# A minibinder for a TetR family regulator

The target was a TetR family transcriptional regulator from Actinomycetes.

Target sequence: MPRERLTPDALVSAAADLADEIGFDHLTLSALAKRSGVRDASLYTHIGGLADLRERVAMLALGEWADALGEAIAGRSGHTALTAFADTYRTLAMGRPGRYAATRHPVPPDRLAASGDAARIIDVCYALLRGYDLSEPDATDAVRLLRSTLHGFSDLEATGGFTADHSLDTSWHRAVEALHHTLTHWSDI

Starting binder sequence: MSKIDFLFGGNFEETYEYIKKQLKSTAPRFSKSEYERLIKALEKAKEKDNKKLLYAVYYYLLFF

Co-folded model of the target and the binder:
């Protein structure tokens, strides 16, 4: 009997998929129950309500991002690592927009700490920046530049903000090259 | 040893003091209840020598 025993993990996975289809901010317990083929009341056996569900989806997405970004830079440094990191970021943001929104949903520190994935994301970012000889305090500003650039491009791309007849892949490549140049020459700024 | 001890080569006290300073300087960006929760989590991390919680607070500051 394949769907007789719902688990919290199965519900959170279904919620993440639903968020990718309808938007993370549009998740409701009703929509999840309908998607899962159960009554609304059955969800409360497994999750503590909408706020709990959103935090659990955020943690699922964080783990997937930690895995993907970590794999992207593994065994790489400098320009090669940056390019793989950026391309993976764009692929995840465009391909899984609900999960991407979930990665930006605040989660209480105790829940963030439970899996260690928050620390893994920081570790990936600092490993990337170490390839450019960047450490604190410069590392914080460099992470902000990197994240802002990748987010801004990915969000505009996803929302139809680039209407001119010109290759987005070309523009993306240029943006990554500009990041590489800036990170390489940080001390000149 | 932990791969997450990147800021000060594994020196918990230096990392804690750095994060504490960052949290205080970013206090205006958080609601009162959010700031109190972050401070409580940071002090709990110090009390328990909890590196995962220390870096979860830092993650919150960097990304939220």
């Amino acid at each position: 009997m394949p769907r007789e025993r719902l688990t919290p993990d199965a519900l959170v996975s279904a919620a993440a998929d639903l968020a990718d289809e309808i938007g993370f901010d549009h998740l409701t317990l009703s929509a999840l129950a309908k998607r899962s083929g159960v009554r609304d009341a059955s969800l409360y056996t497994h999750i503590g309500g909408l706020a709990d569900l959103r935090e659990r989806v955020a943690m699922l997405a964080l783990g997937e991002w930690a895995d993907a970004l970590g794999e992207a830079i593994a065994g790489r440094s400098g320009h090669t690592a940056l390019t793989a990191f950026a391309d993976t970021y764009r692929t995840l943001a465009m391909g899984r927009p609900g999960r991407y929104a979930a990665t930006r949903h605040p989660v209480p520190p105790d829940r963030l700490a439970a899996s260690g994935d928050a620390a893994r994301i920081i570790d990936v970012c600092y490993a990337l920046l170490r390839g450019y000889d960047l450490s604190e305090p410069d590392a914080t500003d460099a992470v902000r530049l990197l994240r802002s650039t990748l987010h801004g491009f990915s969000d505009l791309e996803a929302t139809g903000g680039f209407t001119a007849d010109h290759s987005l892949d070309t523009s993306w490549h240029r943006a990554v090259e500009a990041l590489h140049h800036t990170l390489t020459h940080w001390s000149d700024i | 040893m932990s791969k997450i001890d990147f800021l000060f080569g594994g020196n918990f006290e230096e990392t804690y003091e750095y994060i504490k300073k960052q949290l205080k300087s970013t206090a205006p960006r958080f609601s009162k209840s959010e700031y109190e929760r972050l401070i409580k989590a940071l002090e709990k991390a110090k009390e328990k020598d909890n590196k995962k919680l220390l870096y979860a607070v830092y993650y919150y500051l960097l990304f939220f």

Every structure and every change in binding described here came from computation, not from measurement.

## The edges of the interface

We began with Leu7Glu and Tyr60Phe in the binder. Leu7, in the N-terminal loop, lay against the target's Glu136, while Tyr60, in helix 3, rested on its Pro106, Val107 and Pro109. This candidate was predicted to bind more weakly. Glu7 found no lasting partner, Phe60 lost Pro106, and the binder's Lys44 lost its salt bridge to target Asp110. Placing one glutamate near another may have contributed.

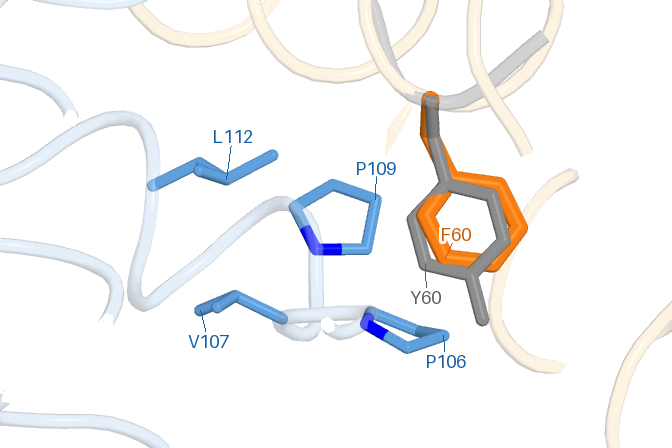
Tyr60Phe beside target Pro106, Val107 and Pro109, with the old side chain gray, the new one orange and target residues blue. In every panel, a dashed line is a polar contact in that particular model; the description keeps to bonds found in a majority of the models.

Next came Lys3Asn and Arg37Asp. The binder's Lys3 only grazed target Asp123, and Arg37, in helix 2, leaned on target Pro109. Predicted binding was essentially unchanged, and we kept the starting design. Asn3 hydrogen-bonded to the target's Asp123 and Arg130, while Asp37 let go of the proline. Perhaps gain and loss cancelled, or neither mattered much.

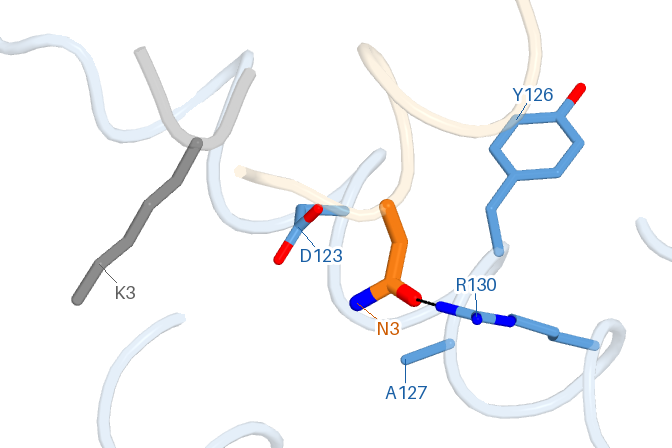
Lys3Asn near target Asp123, Tyr126, Ala127 and Arg130, with the old binder laid onto the new pose.

## Helix 3 and the C-terminus

Ala56Gln, Tyr58Glu and Phe63Leu all fell in the binder's helix 3. Ala56 sat against the target's Pro109, Leu112 and Ala113; Tyr58 touched its Ile122 and hydrogen-bonded to Tyr126 and Glu136; Phe63 lay on its Val143 and Arg147. The combination was predicted to impair binding severely. No reliable complex emerged, so we could only suspect crowding at 56, charge repulsion at 58 or the loss of aromatic surface.

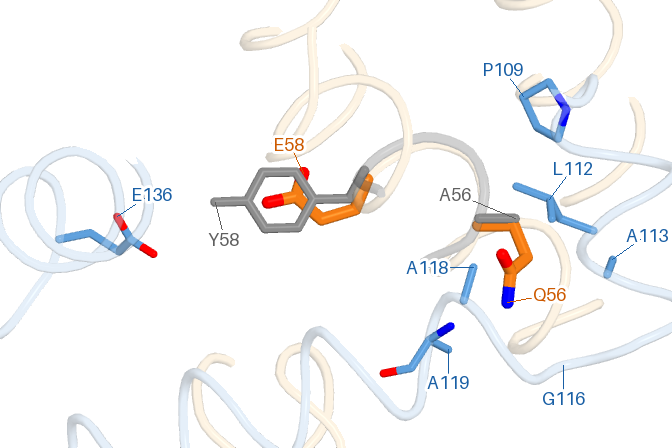
Ala56Gln and Tyr58Glu, shown with target residues including Pro109, Leu112, Ala113 and Glu136.

Now consider Lys44Arg, Lys52Gln and Phe63Tyr. The binder's Lys44 paired with target Asp110, Lys52 lay over target Gly116, and Phe63 covered target Val143 and Arg147. This candidate scored far below the working design. Arg44 preserved the salt bridge, but Gln52 only brushed the surface, and Tyr63 held Arg147 while losing Val143. A hydroxyl may be unwelcome beside that nonpolar valine, though the lysine substitutions could share the blame.

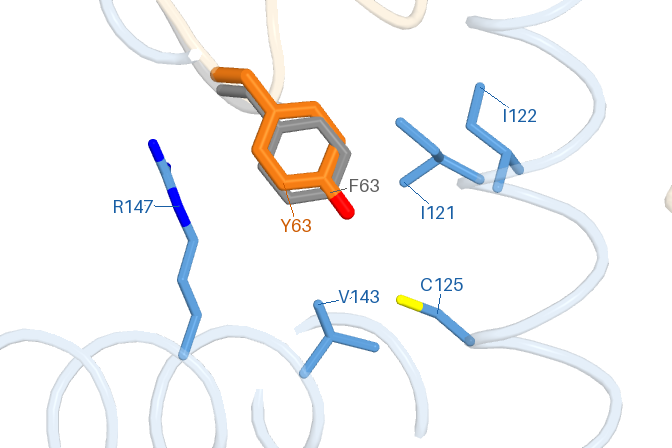
Phe63Tyr among target Ile121, Ile122, Cys125, Val143 and Arg147.

Tyr58Val, Phe63Met and Phe64Ile followed. The binder's Tyr58 and Phe63 held the contacts we just saw, and its terminal Phe64 nestled against the target's Arg104, His105, Pro106 and Leu112. Predicted binding was greatly diminished, and the binder could not be placed with confidence. All the replacements were hydrophobic, which suggested that the size and flat shape of the rings mattered too.

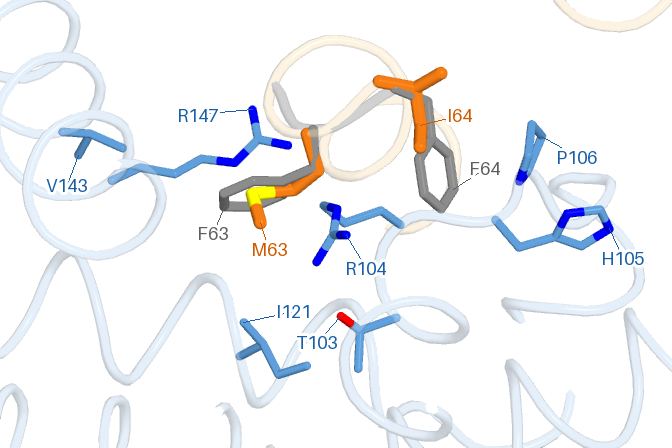
Phe64Ile and Phe63Met, with target residues including Arg104, His105, Pro106, Val143 and Arg147.

We then had Ile4Phe, Ala41Phe and Phe64Glu. The binder's Ile4 skimmed target Asp123, Ala41 met target Pro109, and Phe64 lay along the target loop around His105. Together they were predicted to weaken binding sharply. Phe4 had no stable contact and Phe41 reached Pro109 and Asp110, while Glu64 scarcely met Arg104 and Pro106. Losing the ring against that loop was a plausible cause.

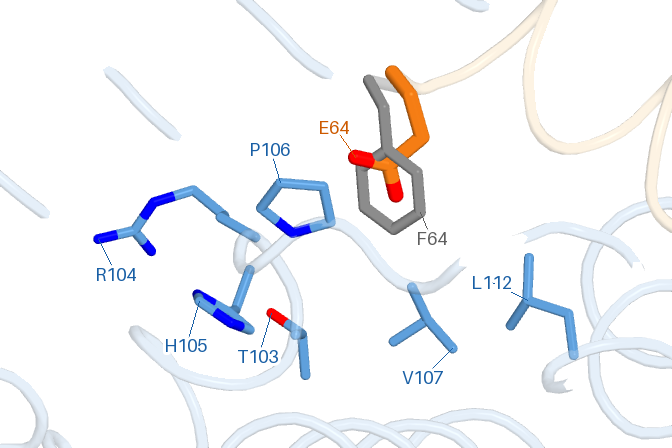
Phe64Glu beside target Arg104, His105, Pro106 and Leu112.

The next candidate revisited two of those binder positions with Ile4Lys and Phe64Tyr: the isoleucine at the fringe by target Asp123, and the ring on the His105 loop. It was predicted to bind more tightly and became the working design. Lys4 made no persistent contact, but Tyr64 stayed on the target's His105 and Pro106 and hydrogen-bonded to the backbone of His105 and Val107. A loop can leave backbone groups free for a hydroxyl to reach, so tyrosine was the likelier contributor, although it was never tested alone.

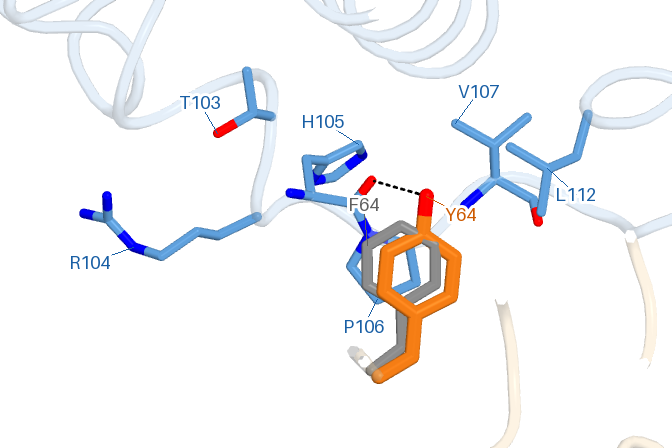
Phe64Tyr beside target His105, Pro106 and Val107.

## Around the target's Pro109 and Glu136

On that new background came Tyr18Ala, Ala41Gly and Tyr60Leu. The binder's Tyr18, in helix 1, rested on target Glu136, and both Ala41 and Tyr60 touched target Pro109. The predicted result was much weaker binding. Ala18 and Gly41 lost contact, while Leu60 met Pro109 and Leu112. Trimming side chains probably cost packing, and glycine may also have loosened helix 2.

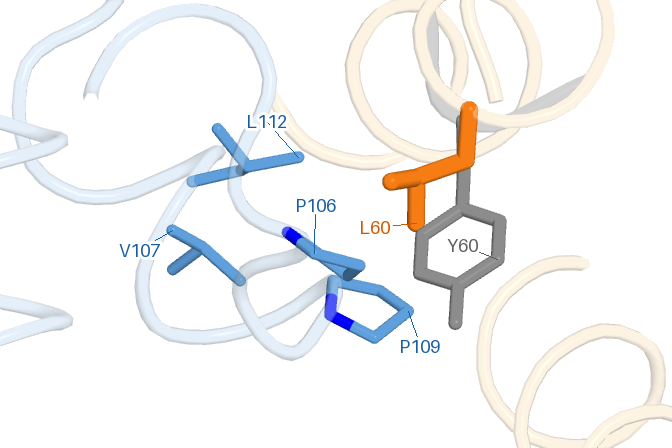
Tyr60Leu near target Pro106, Val107, Pro109 and Leu112.

What about Tyr18Leu, Arg29Gln and Tyr64Asn? The binder's Tyr18 touched target Glu136, Arg29 stood near the similarly charged target Arg144, and Tyr64 gripped the His105 loop. This set scored below the working design. Leu18 kept its contact and Gln29 removed the close positive pair, but Asn64 lost the backbone hydrogen bonds and hardly reached the loop. Polarity without a ring's reach seemed insufficient there.

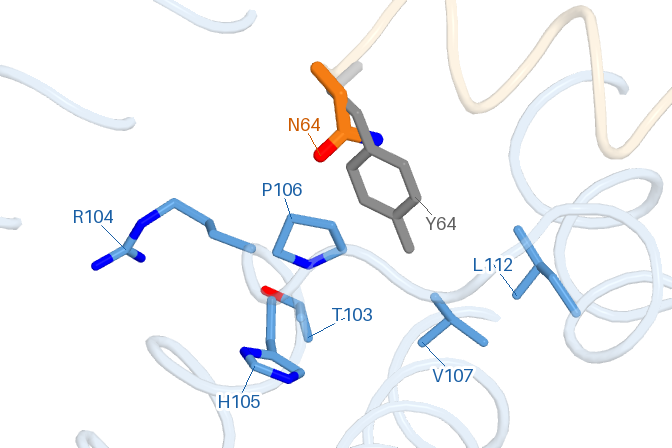
Tyr64Asn beside target Arg104, His105, Pro106 and Val107.

## The face around the target's Leu112 and Ile122

Tyr55Arg, Ala56Leu and Tyr59Glu took us back to helix 3. The binder's Tyr55 lay on target Ala119, Ala56 on target Leu112 and Ala113, and Tyr59 in a pocket formed by the target's Leu62, Leu112, Ala118, Ile121 and Ile122. The candidate was predicted to bind far more weakly and gave no trustworthy pose. Burying a carboxylate among nonpolar side chains would be costly, and leucine may have been too bulky at 56.

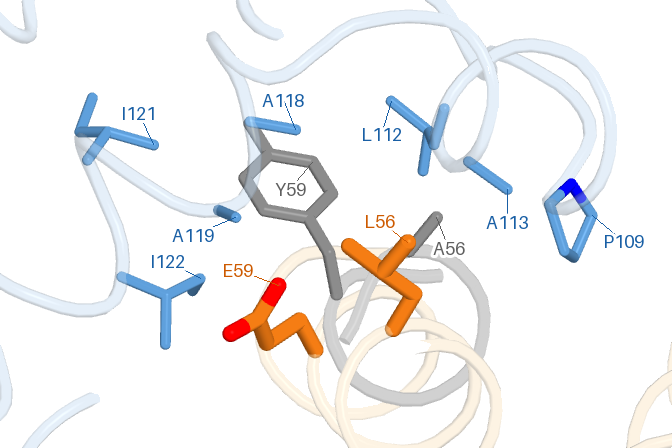
Tyr59Glu and Ala56Leu, with target Leu112, Ala113, Ala118, Ile121 and Ile122.

Then came Ser2Asn, Tyr58Trp and Tyr59Phe. The binder's Ser2 had no regular partner, Tyr58 touched target Ile122 and hydrogen-bonded to Tyr126 and Glu136, and Tyr59 occupied that pocket. These substitutions were predicted to boost binding, and all were carried forward. Asn2 remained free, Trp58 kept Ile122 and the bond to Tyr126, and Phe59 touched the same pocket residues. The binder's Leu62 also gained target Val143. Phenylalanine may have avoided burying a hydroxyl, and tryptophan offered a broader ring, but their contributions could not be separated.

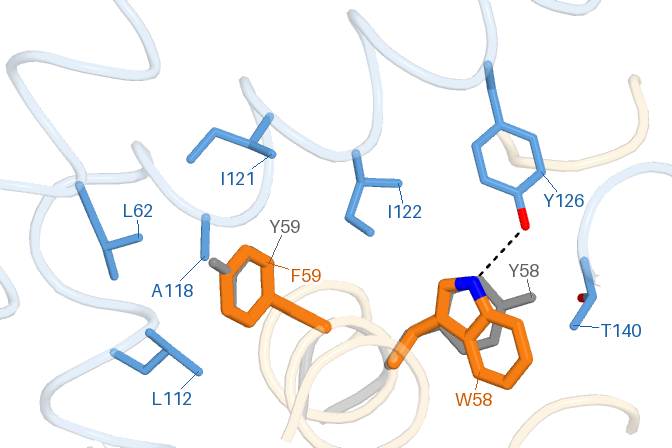
Tyr59Phe and Tyr58Trp, with target Leu62, Leu112, Ile121, Ile122 and Tyr126.

## Helix 2 and the neighboring stretch of helix 3

We turned to Arg37Met, Lys48Glu and Tyr55Ala. The binder's Arg37 lay on target Pro108 and Pro109, Lys48 had no consistent contact, and Tyr55 touched target Ala119 and Ile122. The candidate scored about level with the working design, which we retained. Met37 covered both prolines, Glu48 stayed free, and Ala55 kept only Ala119. Apparently neither the charge at 37 nor the ring at 55 was essential.

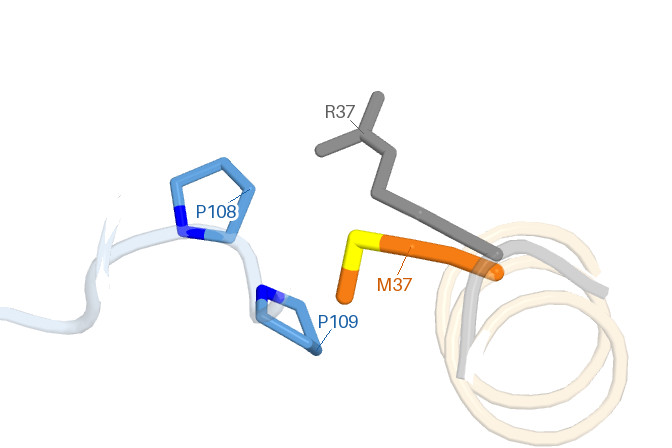
Arg37Met against target Pro108 and Pro109.

Lys4Phe, Asp5Leu and Ala56Gly came next. The binder's Lys4 and Asp5 held nothing steadily, whereas Ala56 fitted against target Leu112 and Ala113. Binding was predicted to diminish. Phe4 and Leu5 found no partners, Gly56 barely reached the target, and the binder's Arg37 slipped off Pro109. Removing the methyl group may have left a gap and made the helix more flexible.

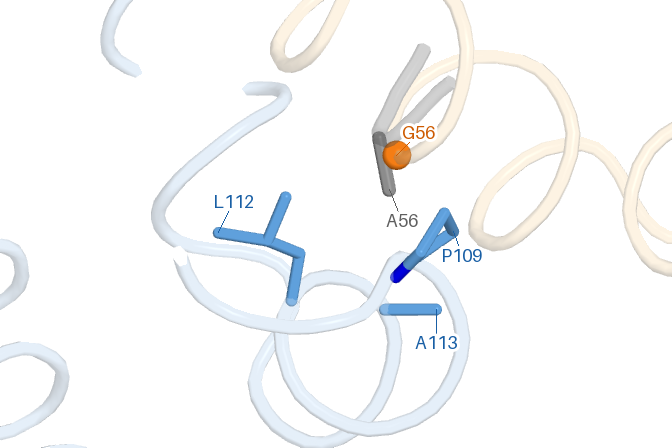
Ala56Gly near target Pro109, Leu112 and Ala113.

Another candidate combined Leu38Glu, Lys52Ser and Leu62Val. These binder residues had touched the target's Pro109, Gly116 and Val143, respectively. It was predicted to impair binding heavily. Glu38 stayed on Pro109 and Ser52 hydrogen-bonded to the backbone of Ala113, but Val62 only grazed Val143, and the binder's Tyr60 lost Pro109. The new hydrogen bond seemingly could not offset thinner packing and a charge against proline.

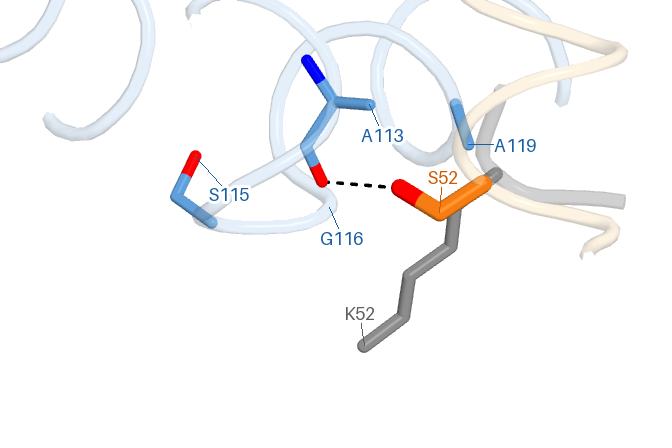
Lys52Ser near target Ala113, Ser115, Gly116 and Ala119.

Lys4Phe and Ala56Gly then returned without Asp5Leu, again replacing the binder's unengaged lysine and its alanine against target Leu112 and Ala113. The pair was predicted to bind more weakly. The contacts shifted as before, so Asp5Leu was not needed for the decline. Glycine remained the stronger suspect, since position 4 made no stable contact either way.

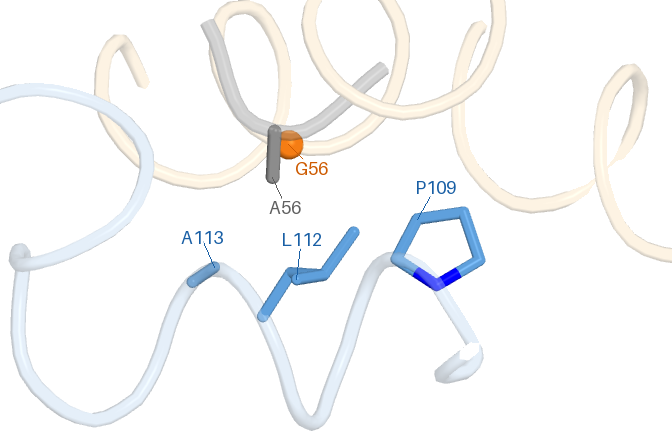
Ala56Gly again, beside target Pro109, Leu112 and Ala113.

## The interface as a whole

The best design carried Ser2Asn, Ile4Lys, Tyr58Trp, Tyr59Phe and Phe64Tyr. It was predicted to bind more tightly than the starting design, with a confidently modelled interface.

Final binder sequence: MNKKDFLFGGNFEETYEYIKKQLKSTAPRFSKSEYERLIKALEKAKEKDNKKLLYAVWFYLLFY

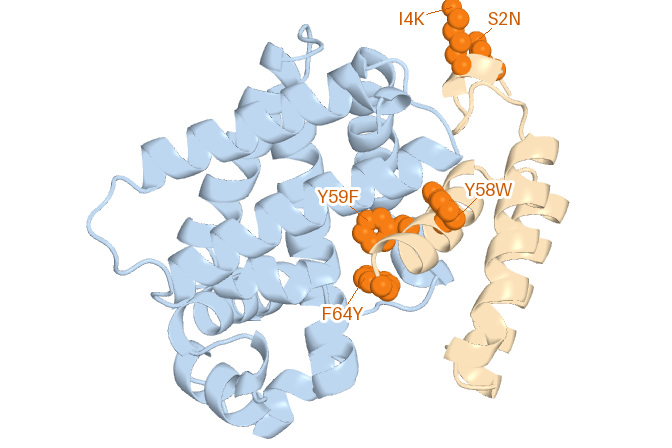
The final complex, with the target pale blue, the binder pale orange and side chains that differ from the start as orange spheres.

So what did this target want? Remembering that substitutions always came in groups, the predictions favored an aromatic-rich helix 3 and C-terminus. That meant phenylalanine at binder position 59 in the nonpolar pocket, tryptophan at 58 by target Ile122 and Tyr126, phenylalanine at 63 on target Val143 and Arg147, and tyrosine at 64 to bond with the backbone of the target's His105 loop.

Around those anchors, the predictions favored keeping the binder's Ala56, since both larger and smaller replacements appeared only in lower-scoring candidates. They also favored Leu38, Ala41 and Tyr60 around target Pro109, Leu62 on target Val143, Lys52 over target Gly116, and a positive residue at 44 facing target Asp110. Binder positions 37, 48 and 55 looked more tolerant. The predictions argued against acids on nonpolar patches or near target Glu136, glycine in the contacting helices, and smaller side chains in place of the anchoring rings.